The surface this binder covers is mostly loops, which present aromatic rings, backbone groups and basic side chains beside a helical stretch bearing aspartates. It belongs to a DUF6197 family protein from Actinomadura rupiterrae.

The target sequence, possibly one domain of that protein: MKTSTILDRAADHLSKYGWIKGFLYSPGMSEPLDRRPCCLIGALNCAETGTPKRFGSDAPLEALARHLDLDGDDAVDSRLLNWNDSDARTEEDVLAALRETAATEREAGR

The starting design, a 77-residue minibinder: GIFYNAIDYFIKSLKNEAFYKKPEDFYYGFDLIEEFYERGADKEKVRKALEILAEKAKEHGNQEVYEKSLELLKKVQ

A model of the two together, with the target as the first chain:
Amino acid sequence: MKTSTILDRAADHLSKYGWIKGFLYSPGMSEPLDRRPCCLIGALNCAETGTPKRFGSDAPLEALARHLDLDGDDAVDSRLLNWNDSDARTEEDVLAALRETAATEREAGR
Amino acid sequence: GIFYNAIDYFIKSLKNEAFYKKPEDFYYGFDLIEEFYERGADKEKVRKALEILAEKAKEHGNQEVYEKSLELLKKVQ
């Protein structure tokens, strides 16, 4: 599956089920994990792997970090989770990042 | 590679009592810790996560997850 497709599917997932801070998937709900509000990483997991219980590849994470200019020595997942959980962060920010990164990756043939 | 530091984020979730509302949440917790271990997360942090989950499973009467957590804890040593 191309990186651009994964990123677009993650945005579709968040639009449908909601976005949160602080958890991969919203706790304490009756819905299956893949039908609950989730953070950026939870949406990418579902989009790439088809299950909320597995982690996807690095490619979508690296593309997002590059788009968001989140350079650093920390692992890419930590940099993205810190960005996701920032006090100022909104669902609109996350959806825009996913869609814009997907467009960039698609133009590059990824 | 991608979850070197994400385990700290998950440990914070495991400490939150809201995490443990349904029996399924204990199995989700175990499965994800196991994924962290298989992906090469810091062994000390994997052990900490398992200790928290085991304690919560015991408190909530989830014997199966309690035993699974202790079994994996032996492997991480």

Every structure and binding outcome here is predicted by computation, and none is measured. Each step makes substitutions in the running best, and they carry forward only if the variant ranks better.

## Step 1

What happens when A6M in the binder's first helix and E35W in its third add hydrophobic bulk?

Result: Predicted affinity is about the same, so the starting design stays. Ala6 makes a backbone hydrogen bond to target Asp77, whereas Met6 lies against target Leu24, Ile41, Phe55, Asp77 and Leu81. Trp35 keeps contact with target Phe55 and adds Arg54. Losses elsewhere, including binder Arg39's hydrogen bond to target Phe55, may offset the extra packing.

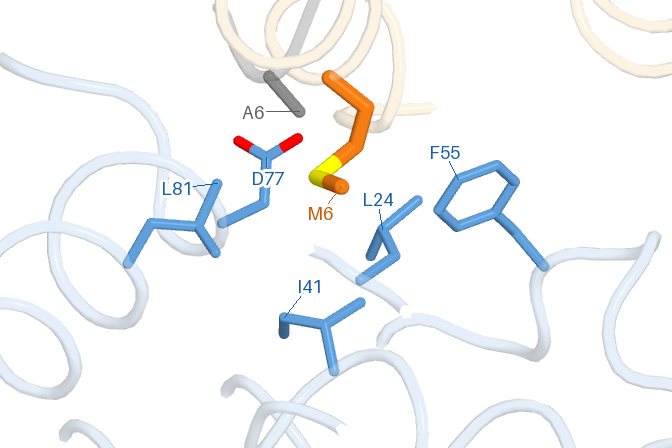
A6M among target Leu24, Ile41, Phe55, Asp77 and Leu81, with the old side chain gray, the new one orange and target residues blue. The close-ups each come from a single predicted structure, whose polar contacts are dashed; some don't hold up in repeat predictions, and the text doesn't count them.

## Step 2

How does the design fare with N5G in the first helix, F19M in the second and K22V in the following loop?

Result: It ranks far better and becomes the running best. Asn5 hydrogen-bonds to target Ser78, while Gly5 bonds through its backbone to target Asp77. Phe19 only grazes target Pro27, but flexible Met19 settles against both Pro27 and Phe23. Position 22 shifts from target Ser30 to Gly28, whose backbone also gains a hydrogen bond from binder Asp25. A closer fit seems likely, though no single substitution can be credited.

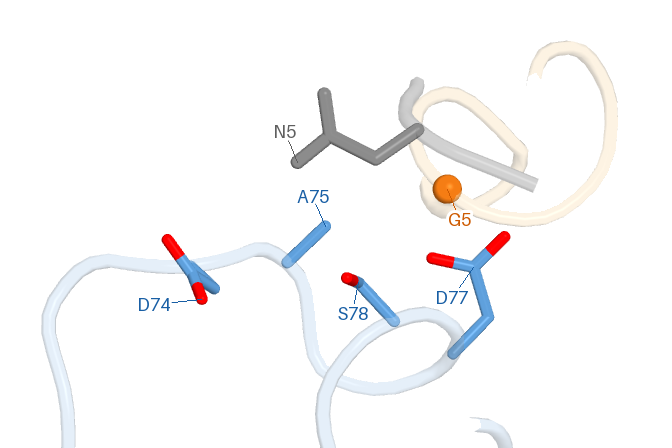
N5G beside target Asp77 and Ser78.

## Step 3

What follows from F3L in the binder's opening loop and E24D in its third helix?

Result: Predicted affinity is higher, and both substitutions carry forward. Leu3 rests on target Phe55 as Phe3 does. The shorter Asp24 gives up Glu24's salt bridge to target Arg36 and finds no stable partner. These contacts do not explain the gain.

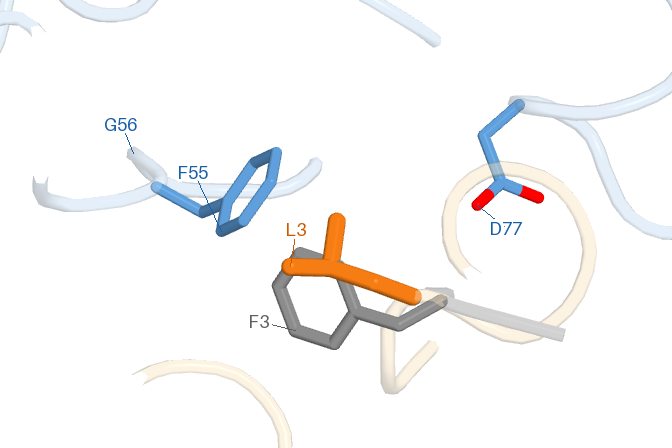
F3L near target Phe55, Gly56 and Asp77.

## Step 4

Where does L3T, with G5K and S13F in the first helix, leave the design?

Result: It ranks far worse than the running best. Thr3 trades packing on target Phe55 for a backbone hydrogen bond to Asp77. Lys5 loses glycine's bond to that aspartate and leans on target Ser78. Phe13 keeps target Phe23 and reaches Pro27, which binder Ala18 releases. A long side chain at position 5 may hinder the backbone's approach, but its effect is not isolated.

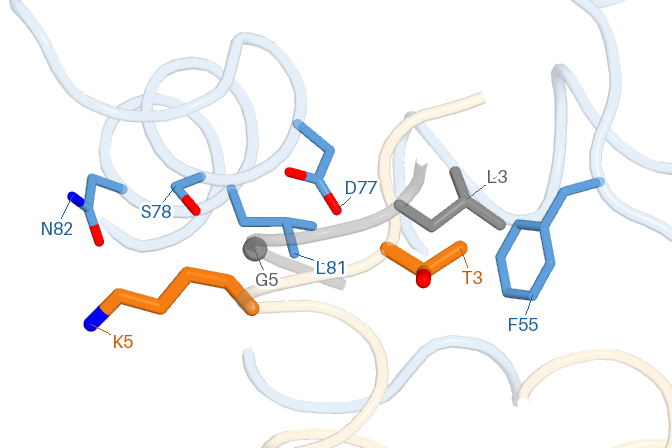
G5K and L3T with target Phe55, Asp77 and Ser78.

## Step 5

What if M19F restores the original ring while R39Y puts another in the third helix?

Result: Predicted affinity is much lower. Phe19 merely brushes target Pro27, giving up methionine's packing there and on target Phe23. Tyr39 skims target Arg54 and Phe55, without arginine's hydrogen bonds to the backbone of target Phe55 and Gly56. Both sites may suit a flexible chain better than a rigid ring.

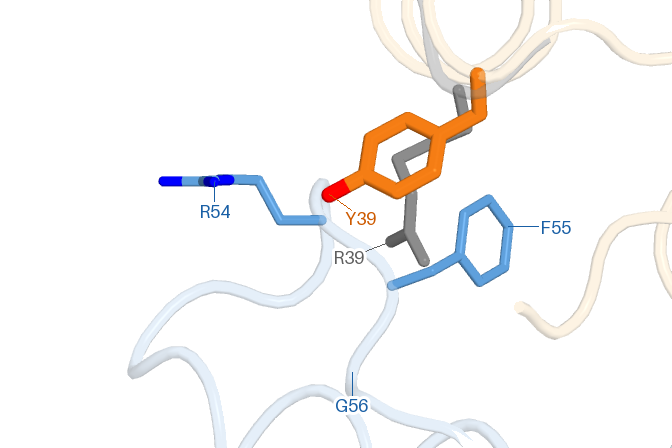
R39Y beside target Arg54, Phe55 and Gly56.

## Step 6

How do L3P and, in the third helix, D25Q affect the ranking?

Result: The pair ranks far worse. Pro3 still meets target Phe55. Neutral Gln25 touches target Pro27 but loses aspartate's salt bridge to target Arg36 and hydrogen bond to the Gly28 backbone. That lost anchor is a plausible cause, although proline may also constrain the binder's loop.

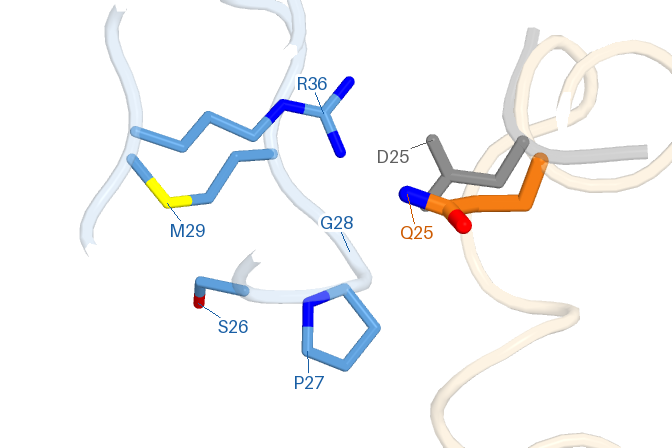
D25Q with target Pro27, Gly28 and Arg36.

## Step 7

What comes of I2H in the opening loop with G5T and Y9L in the first helix?

Result: Predicted affinity is far lower. His2 makes only glancing contact where Ile2 has no steady partner, and Thr5 retains the backbone bond to target Asp77. The largest change is at binder Tyr9, which hydrogen-bonds to target Asp85 and the backbone of Gly22 and Phe23, packing on these and on Leu24 and Leu81. Leu9, lacking ring and hydroxyl, keeps only the packing on target Gly22 and Leu81.

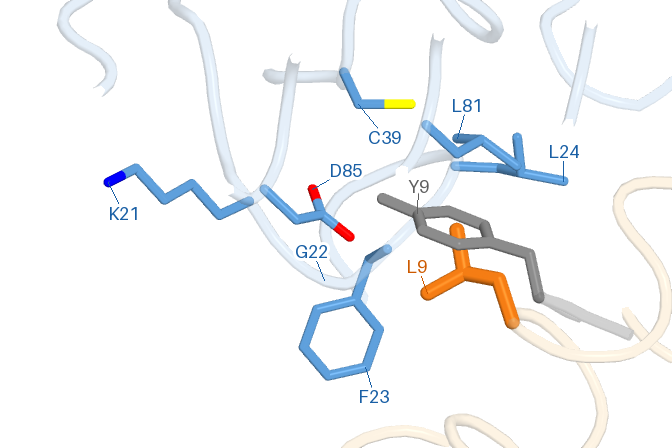
Y9L among target Gly22, Phe23, Leu24, Leu81 and Asp85.

## Step 8

How does Y9Q fare alongside N16V in a loop and F36S in the third helix?

Result: This variant ranks far worse. Gln9 preserves the hydrogen bond to target Asp85, but not those to the target backbone or the contact with Leu24. Val16 lies on target Phe23 as asparagine does, while little Ser36 loses phenylalanine's contact with target Phe55. Either missing ring could account for the drop.

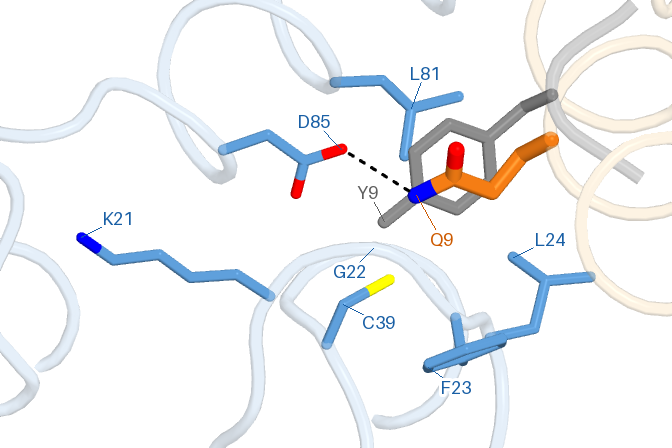
Y9Q with target Gly22, Phe23, Leu81 and Asp85.

## Step 9

What is the effect of making Y9N, S13I and R39S together?

Result: The design ranks far worse, and no reliable bound arrangement emerges, so its new contacts cannot be read. It replaces Ser13, which touches target Phe23, and removes both Tyr9 and Arg39. Shortening side chains that hydrogen-bond to two separate target loops probably leaves too little to position the binder.

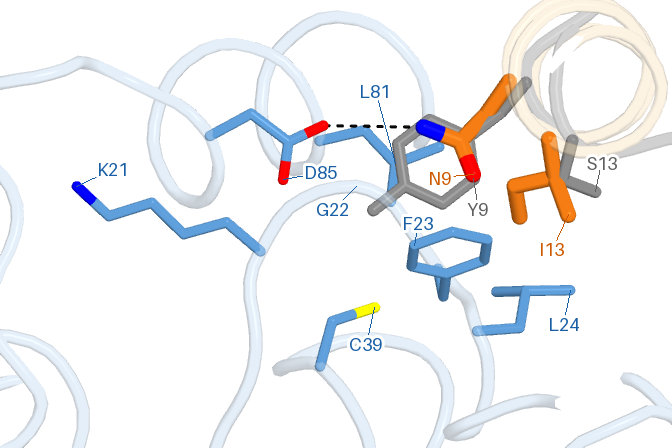
Y9N and S13I with target Gly22, Phe23, Leu24 and Asp85.

## Step 10

Where do I2L, K21Q in the second helix, and D25L place the design?

Result: Predicted affinity is much lower. Position 2 still has no lasting contact, and Gln21 meets target Gly28 as lysine does. Leu25 rests on target Pro27 but cannot make aspartate's polar links to target Arg36 and Gly28, and binder Val22 also leaves Gly28. As in step 6, the missing carboxylate is the likeliest explanation.

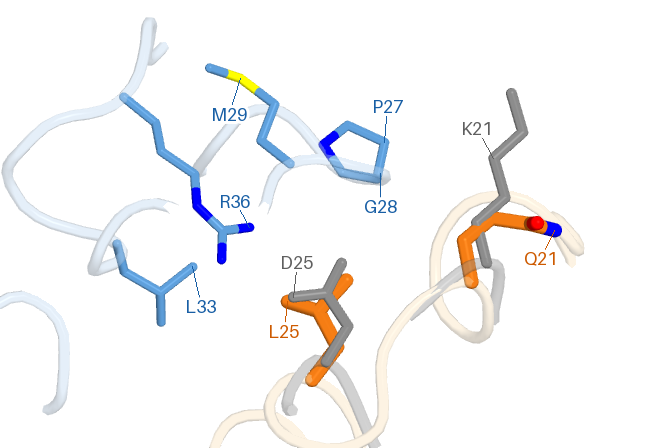
D25L and K21Q near target Pro27, Gly28 and Arg36.

## Step 11

What happens with V22N in the loop and Y28Q and R39H in the third helix?

Result: The combination ranks far worse. Asn22 exchanges packing on target Gly28 for a hydrogen bond to the Met29 backbone. Gln28 keeps target Leu33 but loses Arg36. His39 still contacts target Phe55, yet lacks arginine's bonds to that loop's backbone, perhaps because it is too short.

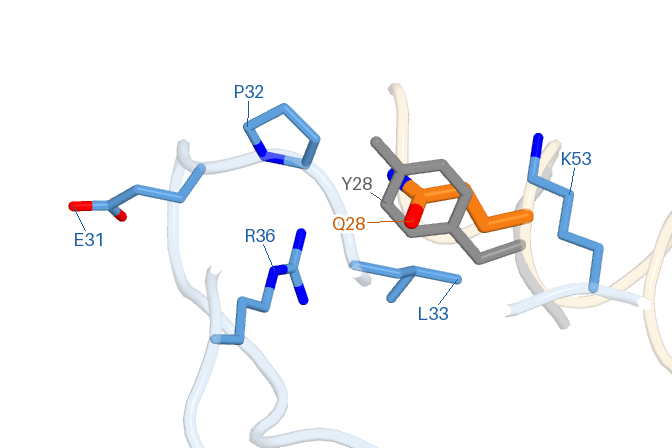
Y28Q beside target Leu33, Arg36 and Lys53.

## Step 12

How does the design respond to Y4E and A6S in the first helix, plus N16L?

Result: Predicted affinity is higher, making this the running best. Ser6 retains alanine's contact with target Phe55 and backbone bond to Asp77, and its hydroxyl adds a hydrogen bond to that aspartate. Glu4 stays on target Ala75 but loses a backbone bond to Asp77, and Leu16 stays on target Phe23. Binder Phe10 gains target Leu24 as binder Ala18 loosens from target Pro27. Serine's new bond may help, but the three substitutions share the outcome.

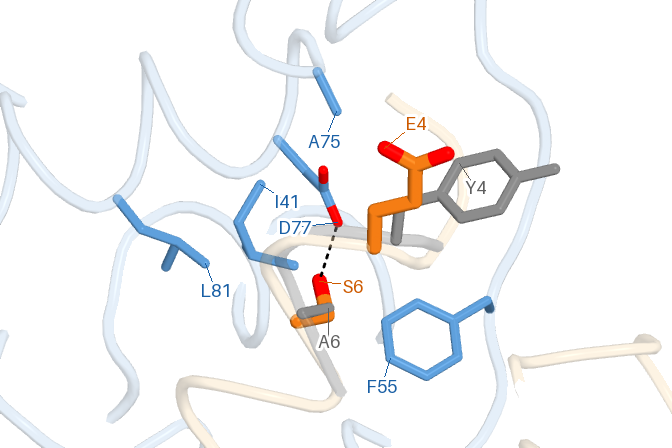
A6S and Y4E with target Phe55, Ala75 and Asp77.

## Step 13

What do A18Q in the second helix, D25Y and R39L do together?

Result: They rank far worse than the new running best. Gln18 makes firmer contact with target Gly28, but binder Tyr25 holds nothing steadily, and Leu39 touches target Phe55 without hydrogen bonding. Binder Tyr9 also loses its bonds to the target backbone. Disrupting all three polar anchors probably outweighs the added packing.

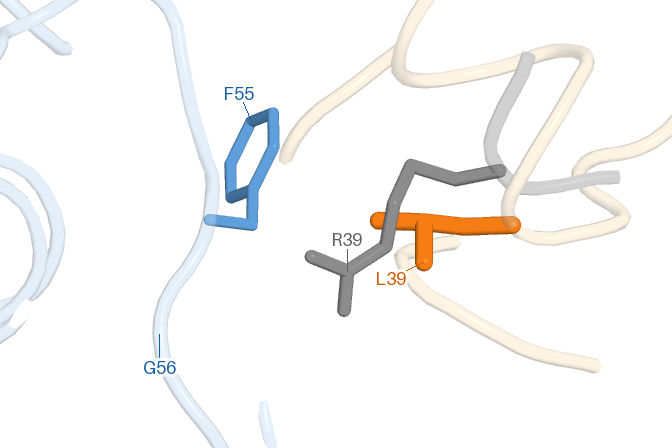
R39L next to target Phe55 and Gly56.

## Step 14

What follows when E4R reverses a charge, L16V trims a side chain and D31L removes a third-helix acid?

Result: Predicted affinity is essentially unchanged, and the running best stands. Arg4 and Val16 keep target Ala75 and Phe23, respectively. Leu31 lies against target Lys53 without aspartate's salt bridge. Among several shifts elsewhere, binder Glu35 gains a salt bridge to target Arg54, which may compensate.

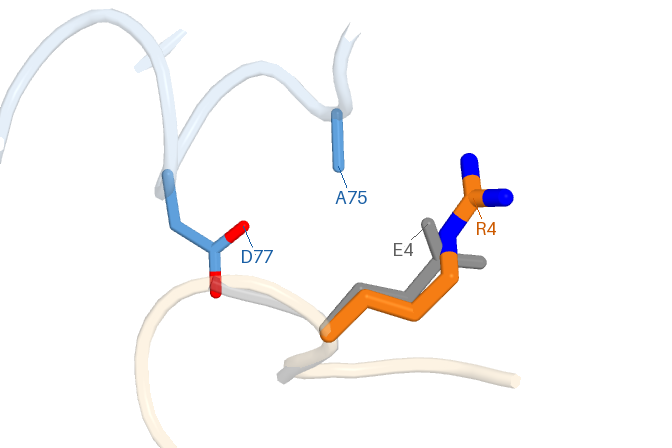
E4R near target Ala75 and Asp77.

## Step 15

How does the first helix take G5E with Y9M?

Result: Predicted affinity is far lower, and the binder's placement is too uncertain to assign contacts. In the running best, Gly5 makes backbone hydrogen bonds to target Asp77 and Ser78, so glutamate could bring both crowding and charge repulsion. Methionine has no hydroxyl to reproduce the bonds of binder Tyr9. Either change could be responsible.

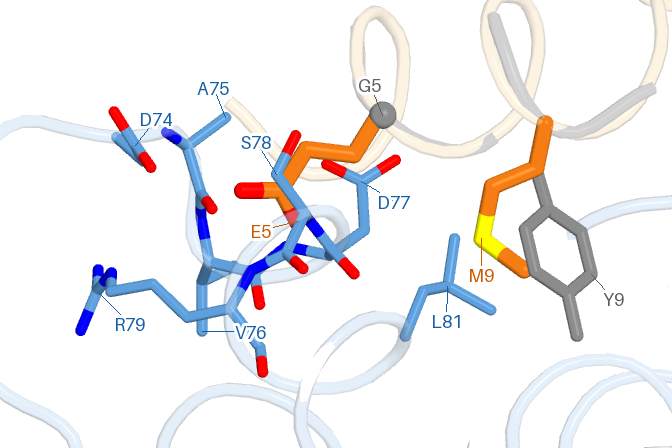
Y9M and G5E, laid onto the earlier design's pose, near target Asp77, Ser78 and Leu81.

## Step 16

What is the outcome of I2P with Y28I and L32I in the third helix?

Result: The variant ranks about level and is not kept. Position 2 remains at the fringe of the interface. Ile28 keeps target Leu33 and swaps Lys53 for target Tyr25, while Ile32 keeps target Lys53 and swaps Phe55 for the same tyrosine. One hydrophobic arrangement appears to stand in for another.

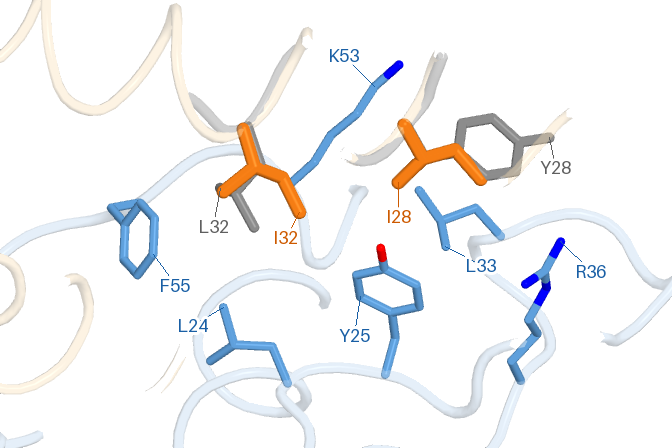
Y28I and L32I among target Tyr25, Leu33, Lys53 and Phe55.

## What the predictions favor

The overall best comes from step 12 and ranks far better than the start, with a confidently predicted interface. It carries F3L, Y4E, N5G, A6S, N16L, F19M, K22V and E24D.

Its sequence: GILEGSIDYFIKSLKLEAMYKVPDDFYYGFDLIEEFYERGADKEKVRKALEILAEKAKEHGNQEVYEKSLELLKKVQ

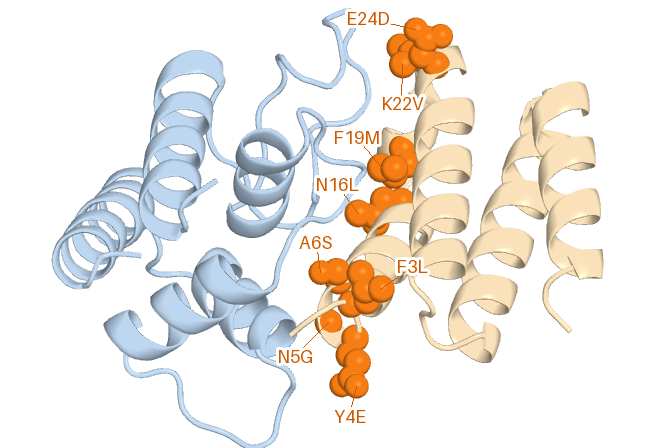
The whole final complex, with the target pale blue, the binder pale orange and side chains that differ from the start as orange spheres.

The predictions favor four binder anchors. Gly5 brings the backbone to target Asp77 and Ser78. Tyr9 combines ring packing with hydrogen bonds to target Gly22, Phe23 and Asp85. Asp25 offers a carboxylate to target Arg36 and Gly28, and Arg39 extends hydrogen-bond donors to the backbone of target Phe55 and Gly56. Every large drop involves replacing at least one of these, though always alongside other substitutions, so their individual importance is inferred.

Around them, the favored design places a small hydroxyl at position 6 by target Asp77, a flexible hydrophobic chain at 19 against target Phe23 and Pro27, and nonpolar side chains at 3, 32 and 36 around target Phe55. Binder positions 2, 4, 16 and 31 appear more tolerant, and isoleucines at 28 and 32 are accommodated together. The predictions argue against enlarging Gly5, replacing Tyr9, neutralizing Asp25 or trading Arg39's hydrogen bonds for packing alone.